# Designing a minibinder for a bacterial thioredoxin domain-containing protein

The target is a bacterial thioredoxin domain-containing protein: MKIRNFLFVPLMAFALSSCGGGGSSIAEESFVSGNGSVSYIKPSDRIAAPALSGMTLSGKNYTFNVGQVAVVNVWASWCAPCRAEAPTLAALSEKYTDVAFMGILTRDNPVNAEAFARRFALPYPTLIDDSVLIGFRKSLPANAIPSTVLIDKRGDVAARISGEVTFASLSELIEKVSAE

The starting minibinder: QDFSPEGYRAIRYLFRVIRERGITDEEEIEKIVRKKIREELGDLDEDDIEDLIDFALELIREYLAA

Modelled complex:
Amino acid sequence: MKIRNFLFVPLMAFALSSCGGGGSSIAEESFVSGNGSVSYIKPSDRIAAPALSGMTLSGKNYTFNVGQVAVVNVWASWCAPCRAEAPTLAALSEKYTDVAFMGILTRDNPVNAEAFARRFALPYPTLIDDSVLIGFRKSLPANAIPSTVLIDKRGDVAARISGEVTFASLSELIEKVSAE
Amino acid sequence: QDFSPEGYRAIRYLFRVIRERGITDEEEIEKIVRKKIREELGDLDEDDIEDLIDFALELIREYLAA
């Protein structure tokens, strides 16, 4: 047994006191404003994602159909943090089989990107034409990668992660948006 | 850390097996991970094999905790 299983009763009491006063609202605002890389958007404030369809790295067309939660990851093969998060994204796509995972390639050669997708065994399609990003407008600034957006069941942008995803950050967003 | 395509495919296979079979026992996970990686990548040197195993186990633990 690791020392972590000793819950440090005094620390737990302090943490509960601090969080109890603004529990749900503090947690949600901290989640949205936390480390600056994660944003959650209240349903009433959401705007529609653009149509997401086109040719993929596999050479087949793909069309995302509204009705599922989607995770959309914007990446390039030359992007070191994109490489670092690729195994995490692949694993989460295996965990959340009812969520549509997809990539959008930006500022990259499709040949190099195909080699990247094969190297990391990415299990989901990647659109090769980044003109679809124009339709996200302010919901997804085009200049920073990696970037990840969640699309809710109504087709609206529900959340954004700027920079490298973690299991914790993305799984919490997926579960929150899926439960709405 | 850049592993080979075979290494990442082995990890993806392991996630699928763990999910489909509902495996949560840490000893069983370690046995499955070690067996698969040594079967697929057994011609790597031992340090590289152990690095891939350690990476896979950590990633699977994060997956199960999430």

Every structure here is a computed model, and every binding outcome is a prediction rather than a measurement.

Mutant 1. Our model estimates that arginine in place of the binder's Tyr63 diminishes binding. The tyrosine, on the binder's third helix, lies against the target's Ala91, Lys95 and Phe167, and its backbone forms a hydrogen bond to Lys95. With arginine there, the binder cannot be placed reliably, so its new contacts are unknown. A methyl group, a lysine's hydrocarbon stem and a phenyl ring make a largely nonpolar surface, which probably suits an aromatic ring better than a flexible, charged side chain. Tyr63 stays.

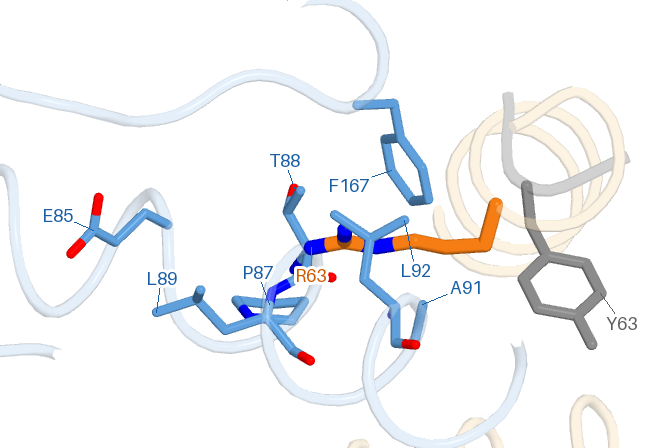
Arginine in place of Tyr63, overlaid on the earlier pose, with the old side chain gray, the new one orange and target residues, including Ala91 and Phe167, blue. Only one of the repeated predictions is pictured each time, with dashes for its possible hydrogen bonds; the discussion ignores those that don't recur across predictions.

Mutant 2. Histidine in place of the binder's Phe55 seems to matter little for predicted binding. This third-helix phenylalanine rests on the target's Pro87, while the mutant's position on the target is uncertain. Since a smaller, more polar ring does about as well, the phenylalanine contact may contribute little. The substitution is not kept.

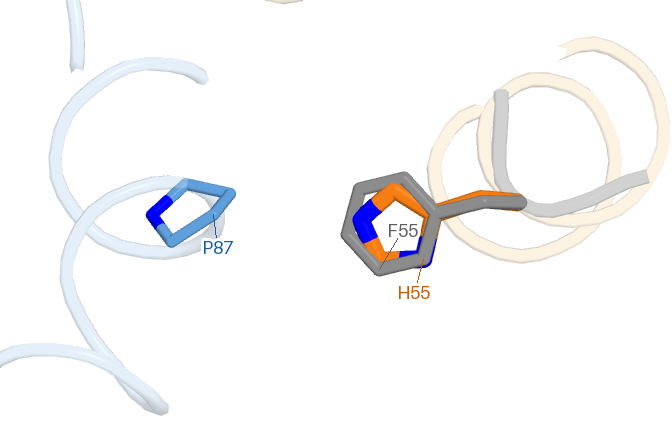
Histidine in place of Phe55, with the target's Pro87.

Mutant 3. Putting serine in place of the binder's Arg16 is predicted to leave affinity about the same. The arginine, on the first helix, only grazes the target's Glu94. The mutant yields no dependable model of the complex, but so marginal a contact would plausibly cost little to lose. The starting sequence remains the best design so far.

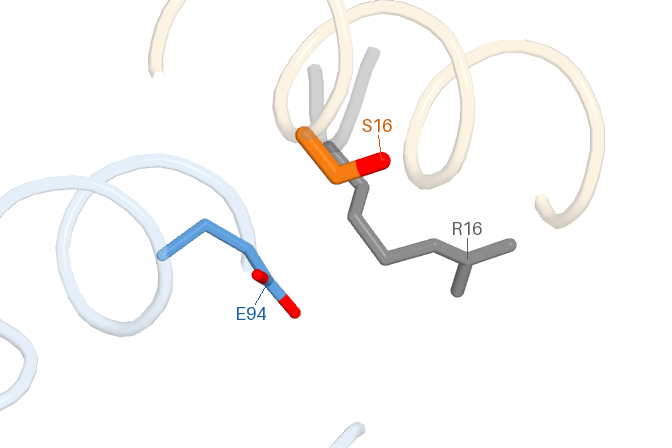
Serine in place of Arg16, with the target's Glu94.

Mutant 4. The computed verdict on isoleucine in place of the binder's Tyr8 is that binding worsens. From the first helix, the tyrosine reaches the target's Pro87, Arg119 and Phe120. Where the isoleucine would sit is unclear, but a short, branched side chain probably cannot span that patch the way a broad, flat ring does. Tyr8 is retained.

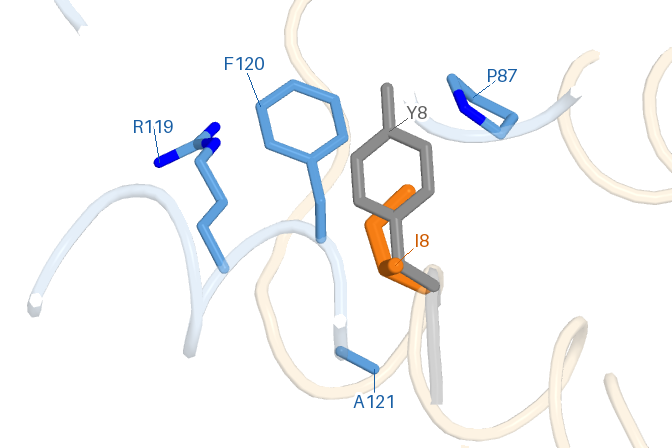
Isoleucine in place of Tyr8, overlaid on the earlier pose, with the target's Pro87, Arg119, Phe120 and Ala121.

Mutant 5. Compared with the best design so far, glutamine in place of the binder's Ala66 produces roughly equivalent predicted binding. The alanine, at the very end of the chain, touches the target's Phe167 and makes a backbone hydrogen bond to Lys95. Glutamine keeps the Phe167 contact and drops that bond, instead touching and hydrogen bonding to the target's Ser171. Elsewhere, binder Arg16 gains a salt bridge to target Glu94, while binder Tyr63 leaves target Ala91. The gains and losses may simply cancel, and Ala66 stays.

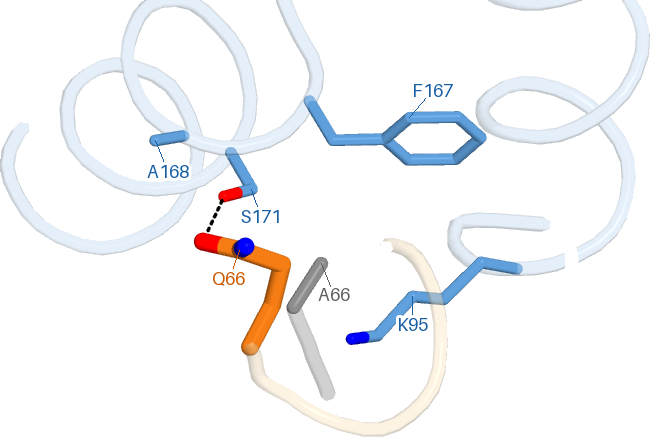
Glutamine in place of Ala66, with the target's Lys95, Phe167, Ala168 and Ser171.

Mutant 6. Going by the prediction, histidine in place of the binder's Phe3, together with serine in place of Arg9, appears to compromise binding. Phe3, in the opening loop, hydrogen bonds through its backbone to the target's Arg119, and Arg9, on the first helix, leans on the target's Ala121. The mutant has no clear placement. Serine may be too short to stand in for arginine, or histidine may unsettle the loop, but the effects cannot be separated. Neither substitution is kept.

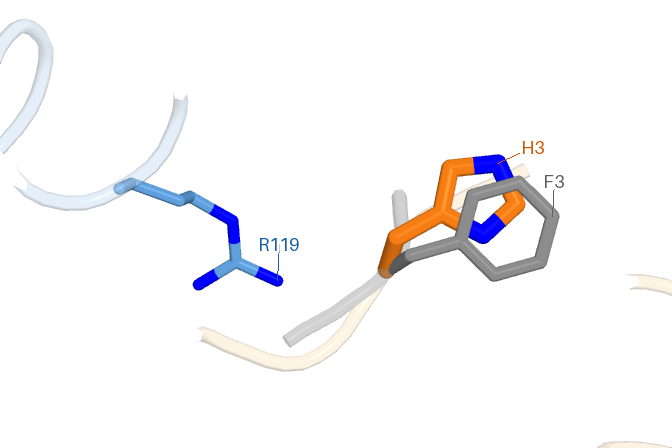
Histidine in place of Phe3, overlaid on the earlier pose, with the target's Arg119.

Mutant 7. Our model estimates that proline in place of the binder's Arg12 weakens binding. The arginine forms a salt bridge with the target's Glu94 and lies against Ala121 and Pro123. The mutant's contacts cannot be read with confidence, but proline has neither the reach nor the charge of arginine. It also lacks the backbone amide hydrogen that helices rely on, so it may distort the first helix. The starting design stands.

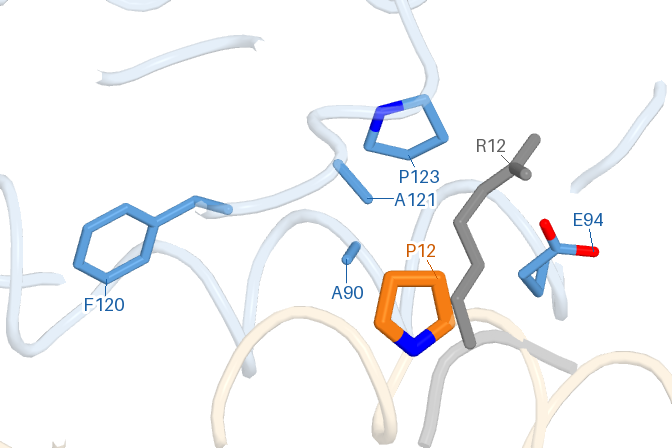
Proline in place of Arg12, with target residues including Glu94, Ala121 and Pro123.

Mutant 8. It seems that glutamate in place of the binder's Val17 is favorable to predicted binding. Neither side chain makes lasting contact with the target from this first-helix position, and binder Arg12 loses its packing against target Ala121, so the contacts do not explain the gain. An indirect effect on the binder's fold or charge is possible. Glu17 is carried forward into the new best design so far.

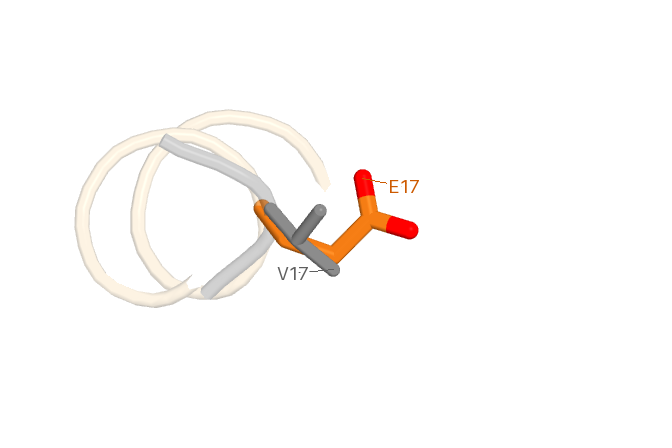
Glutamate in place of Val17, with no target residue near enough to be drawn.

Mutant 9. Putting leucine in place of the binder's Arg12 is predicted to compromise affinity. In the Glu17 design, the arginine rests against the target's Glu94 and Pro123 and hydrogen bonds to the backbone of Ala121. The leucine mutant does not settle into a reliable pose. Its side chain cannot make that hydrogen bond, and it may cover too little surface to compensate. The substitution is dropped.

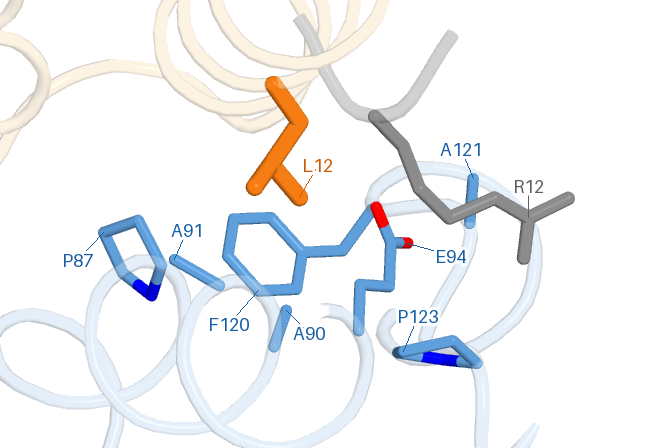
Leucine in place of Arg12, with target residues including Ala90, Glu94, Ala121 and Pro123.

Mutant 10. The computed verdict on isoleucine in place of the binder's Pro5, plus tryptophan in place of Arg12, is that binding improves greatly. Where proline touches only the target's Arg119, isoleucine also reaches Phe116 and Phe120. Tryptophan gives up arginine's hydrogen bond to the target's Ala121, keeps Glu94 and Pro123, and spreads across Pro87, Ala90, Ala91 and Phe120. The binder also shifts: its Glu6 gains a salt bridge with target Arg119, and its Tyr8 picks up target Arg83 and Ala84. In exchange, it loses the hydrogen bonds from its Phe3 to Arg119 and from its Arg19 to the Glu94 backbone, along with the contact between its Phe15 and Glu94. Burying more nonpolar surface around the target's Phe120 probably outweighs those losses, though this mutant cannot divide the credit. Both substitutions are carried forward.

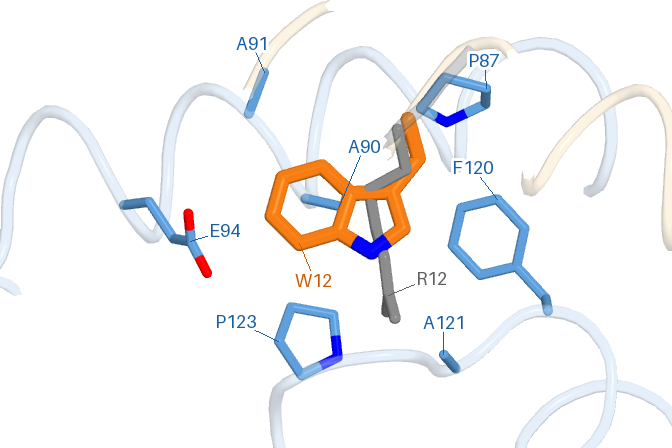
Tryptophan in place of Arg12, with the old binder overlaid on the new pose and target residues including Pro87, Ala90, Glu94, Phe120 and Pro123.

Mutant 11. Compared with the best design so far, valine in place of the binder's Ile5 and tryptophan in place of Tyr13 together produce looser predicted binding. Valine meets the same target residues as isoleucine, Phe116, Arg119 and Phe120, with one carbon fewer. Further along the first helix, Tyr13 touches the target's Ala121, whereas tryptophan finds no consistent partner. Thinner packing, the missing contact or both could be responsible. Ile5 and Tyr13 stay.

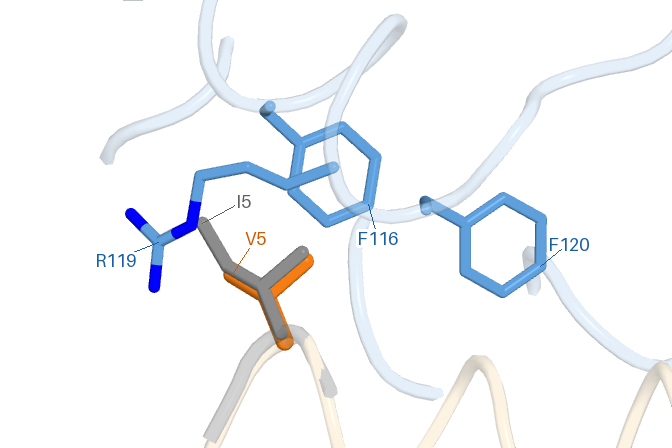
Valine in place of Ile5, with the target's Phe116, Arg119 and Phe120.

Mutant 12. In the prediction, leucine in place of the binder's Trp12 appears to compromise binding. Leucine holds on to the target's Ala90 and Phe120 but misses Pro87, Ala91, Glu94 and Pro123. Around it, binder Phe55 and Leu59 gain contact with target Pro87, binder Asp2 meets target Ala80, and binder Phe15 loses target Pro87 and Phe167. Leucine has now fallen short of both arginine and tryptophan, which suggests that this site rewards reach and breadth more than hydrophobicity alone. Trp12 is retained.

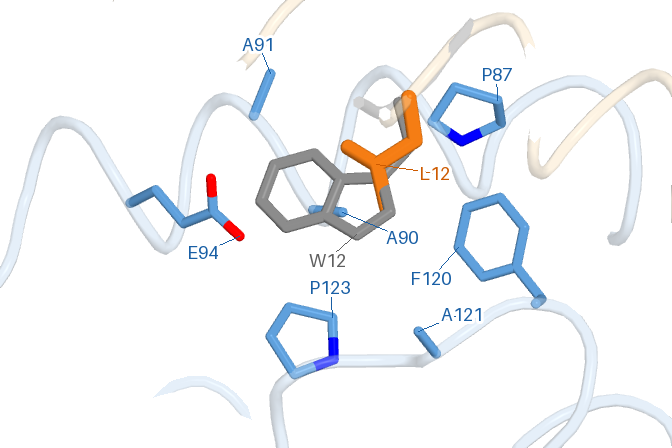
Leucine in place of Trp12, with target residues including Pro87, Ala90, Glu94, Phe120 and Pro123.

Mutant 13. Our model estimates that aspartate in place of the binder's Tyr8, with tyrosine in place of Arg16, sharply diminishes binding. Tyr8 by now covers the target's Arg83, Ala84, Pro87 and Phe120, and Arg16 forms a salt bridge with the target's Glu94. No trustworthy pose emerges for the mutant. Burying a small, charged aspartate against proline and phenylalanine is likely to be costly, and tyrosine cannot replace a salt bridge. Either substitution could contribute, and both are discarded.

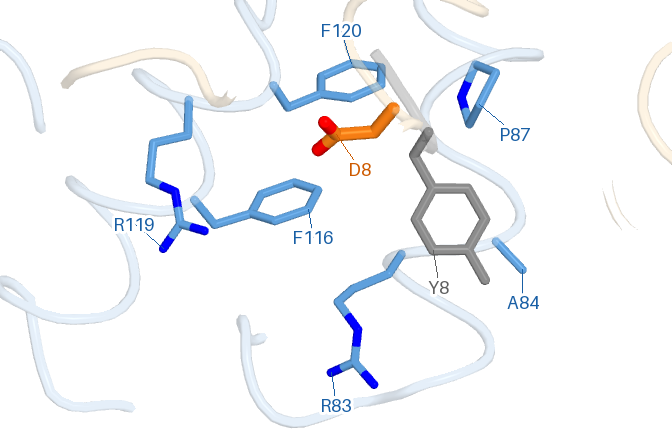
Aspartate in place of Tyr8, overlaid on the earlier pose, with target residues including Arg83, Ala84, Pro87 and Phe120.

Mutant 14. It seems that valine in place of the binder's Glu6, combined with lysine in place of Leu59, is highly unfavorable to predicted binding. Glu6 pairs with the target's Arg119, while Leu59, on the third helix, sits against the target's Phe167. The mutant's arrangement is uncertain, but valine removes a complementary charge and lysine would bring a charge to a nonpolar contact. Their shares of the loss are unknown, and neither is kept.

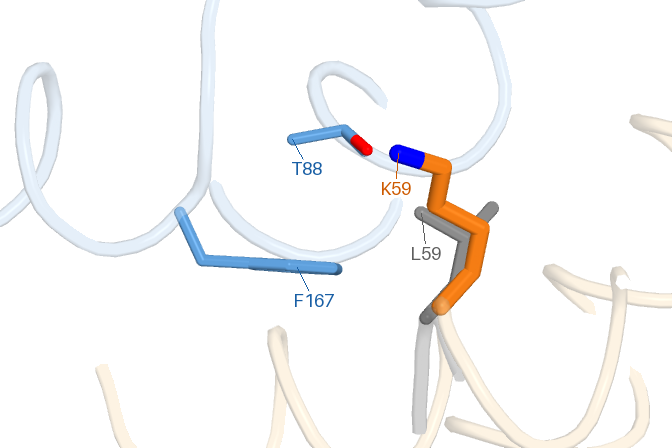
Lysine in place of Leu59, overlaid on the earlier pose, with the target's Thr88 and Phe167.

Mutant 15. Putting valine in place of the binder's Phe15 is predicted to boost affinity. This first-helix phenylalanine touches the target's Pro87, Ala91 and Phe167, and valine keeps only Ala91. Its neighbors gain, however: binder Leu59 settles onto target Pro87 and Thr88, and binder Trp12 hydrogen bonds to the backbone of target Phe120. The bulky ring may have been keeping them from a closer fit. Val15 joins the best design so far.

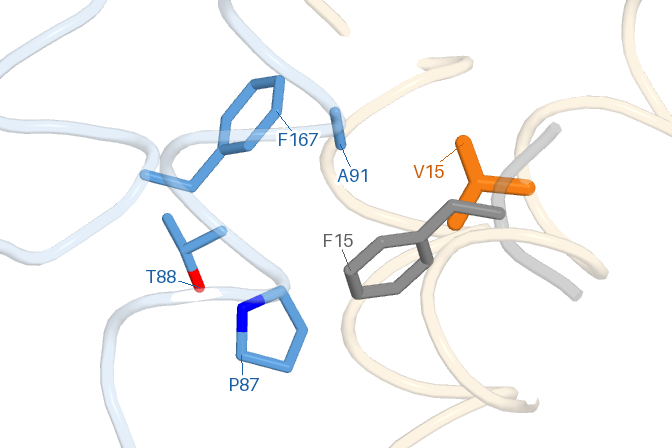
Valine in place of Phe15, with the target's Pro87, Thr88, Ala91 and Phe167.

Mutant 16. The computed verdict on leucine in place of the binder's Asp2 is that binding worsens greatly. From the opening loop, the aspartate forms a salt bridge with the target's Arg83. Leucine cannot supply that charge, and the mutant has no well-defined position on the target. The salt bridge may be pinning down this end of the binder, and Asp2 stays.

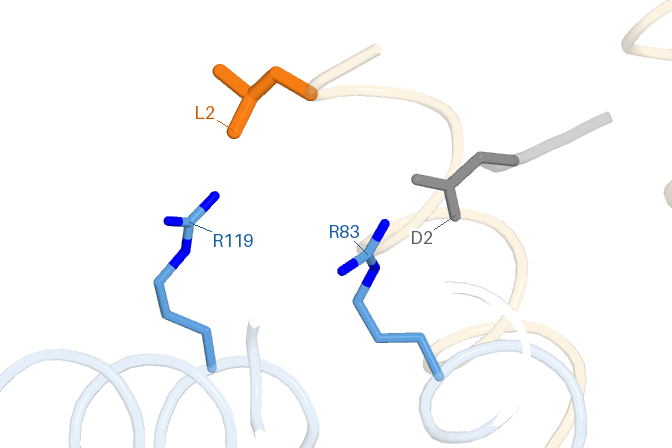
Leucine in place of Asp2, overlaid on the earlier pose, with the target's Arg83 and Arg119.

The best design overall is mutant 15, which is predicted to bind far better than the start and has a confidently modeled interface. It carries isoleucine in place of Pro5, tryptophan in place of Arg12, valine in place of Phe15 and glutamate in place of Val17.

Its sequence: QDFSIEGYRAIWYLVREIRERGITDEEEIEKIVRKKIREELGDLDEDDIEDLIDFALELIREYLAA

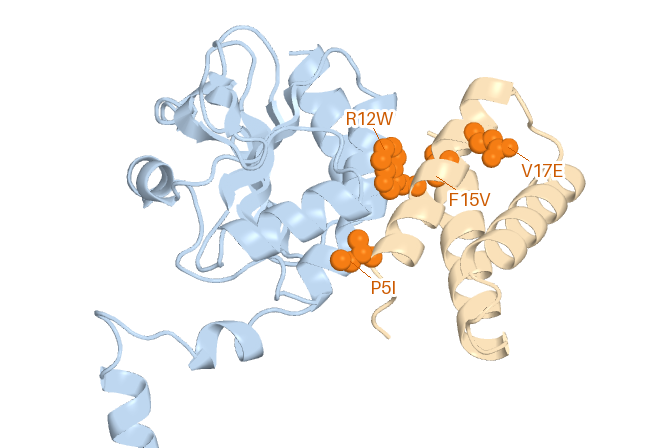
The whole final complex, with the target pale blue, the binder pale orange and the side chains that differ from the start as orange spheres.

So what does this target want? The predictions favor a first helix that covers the nonpolar surface around the target's Pro87, Ala90, Phe116 and Phe120, with broad aromatic rings at binder positions 8 and 12 and a hydrophobic side chain such as isoleucine at 5. At position 15 they prefer a compact valine to phenylalanine, apparently leaving neighbors room to fit. On the binder's third helix, Leu59 and Tyr63 extend the nonpolar cover to the target's Phe167.

Around that core, the predictions favor complementary charges: binder Asp2 with target Arg83, binder Glu6 with target Arg119, and binder Arg16 and Arg19 with target Glu94. They also favor glutamate at binder position 17, for no reason visible in the contacts. They argue against giving up the ring at binder position 8, placing leucine or proline at 12, putting arginine at 63 or removing the acid at 2. Losing the acid at 6 and adding lysine at 59 also look best avoided, though those substitutions appear only as a pair.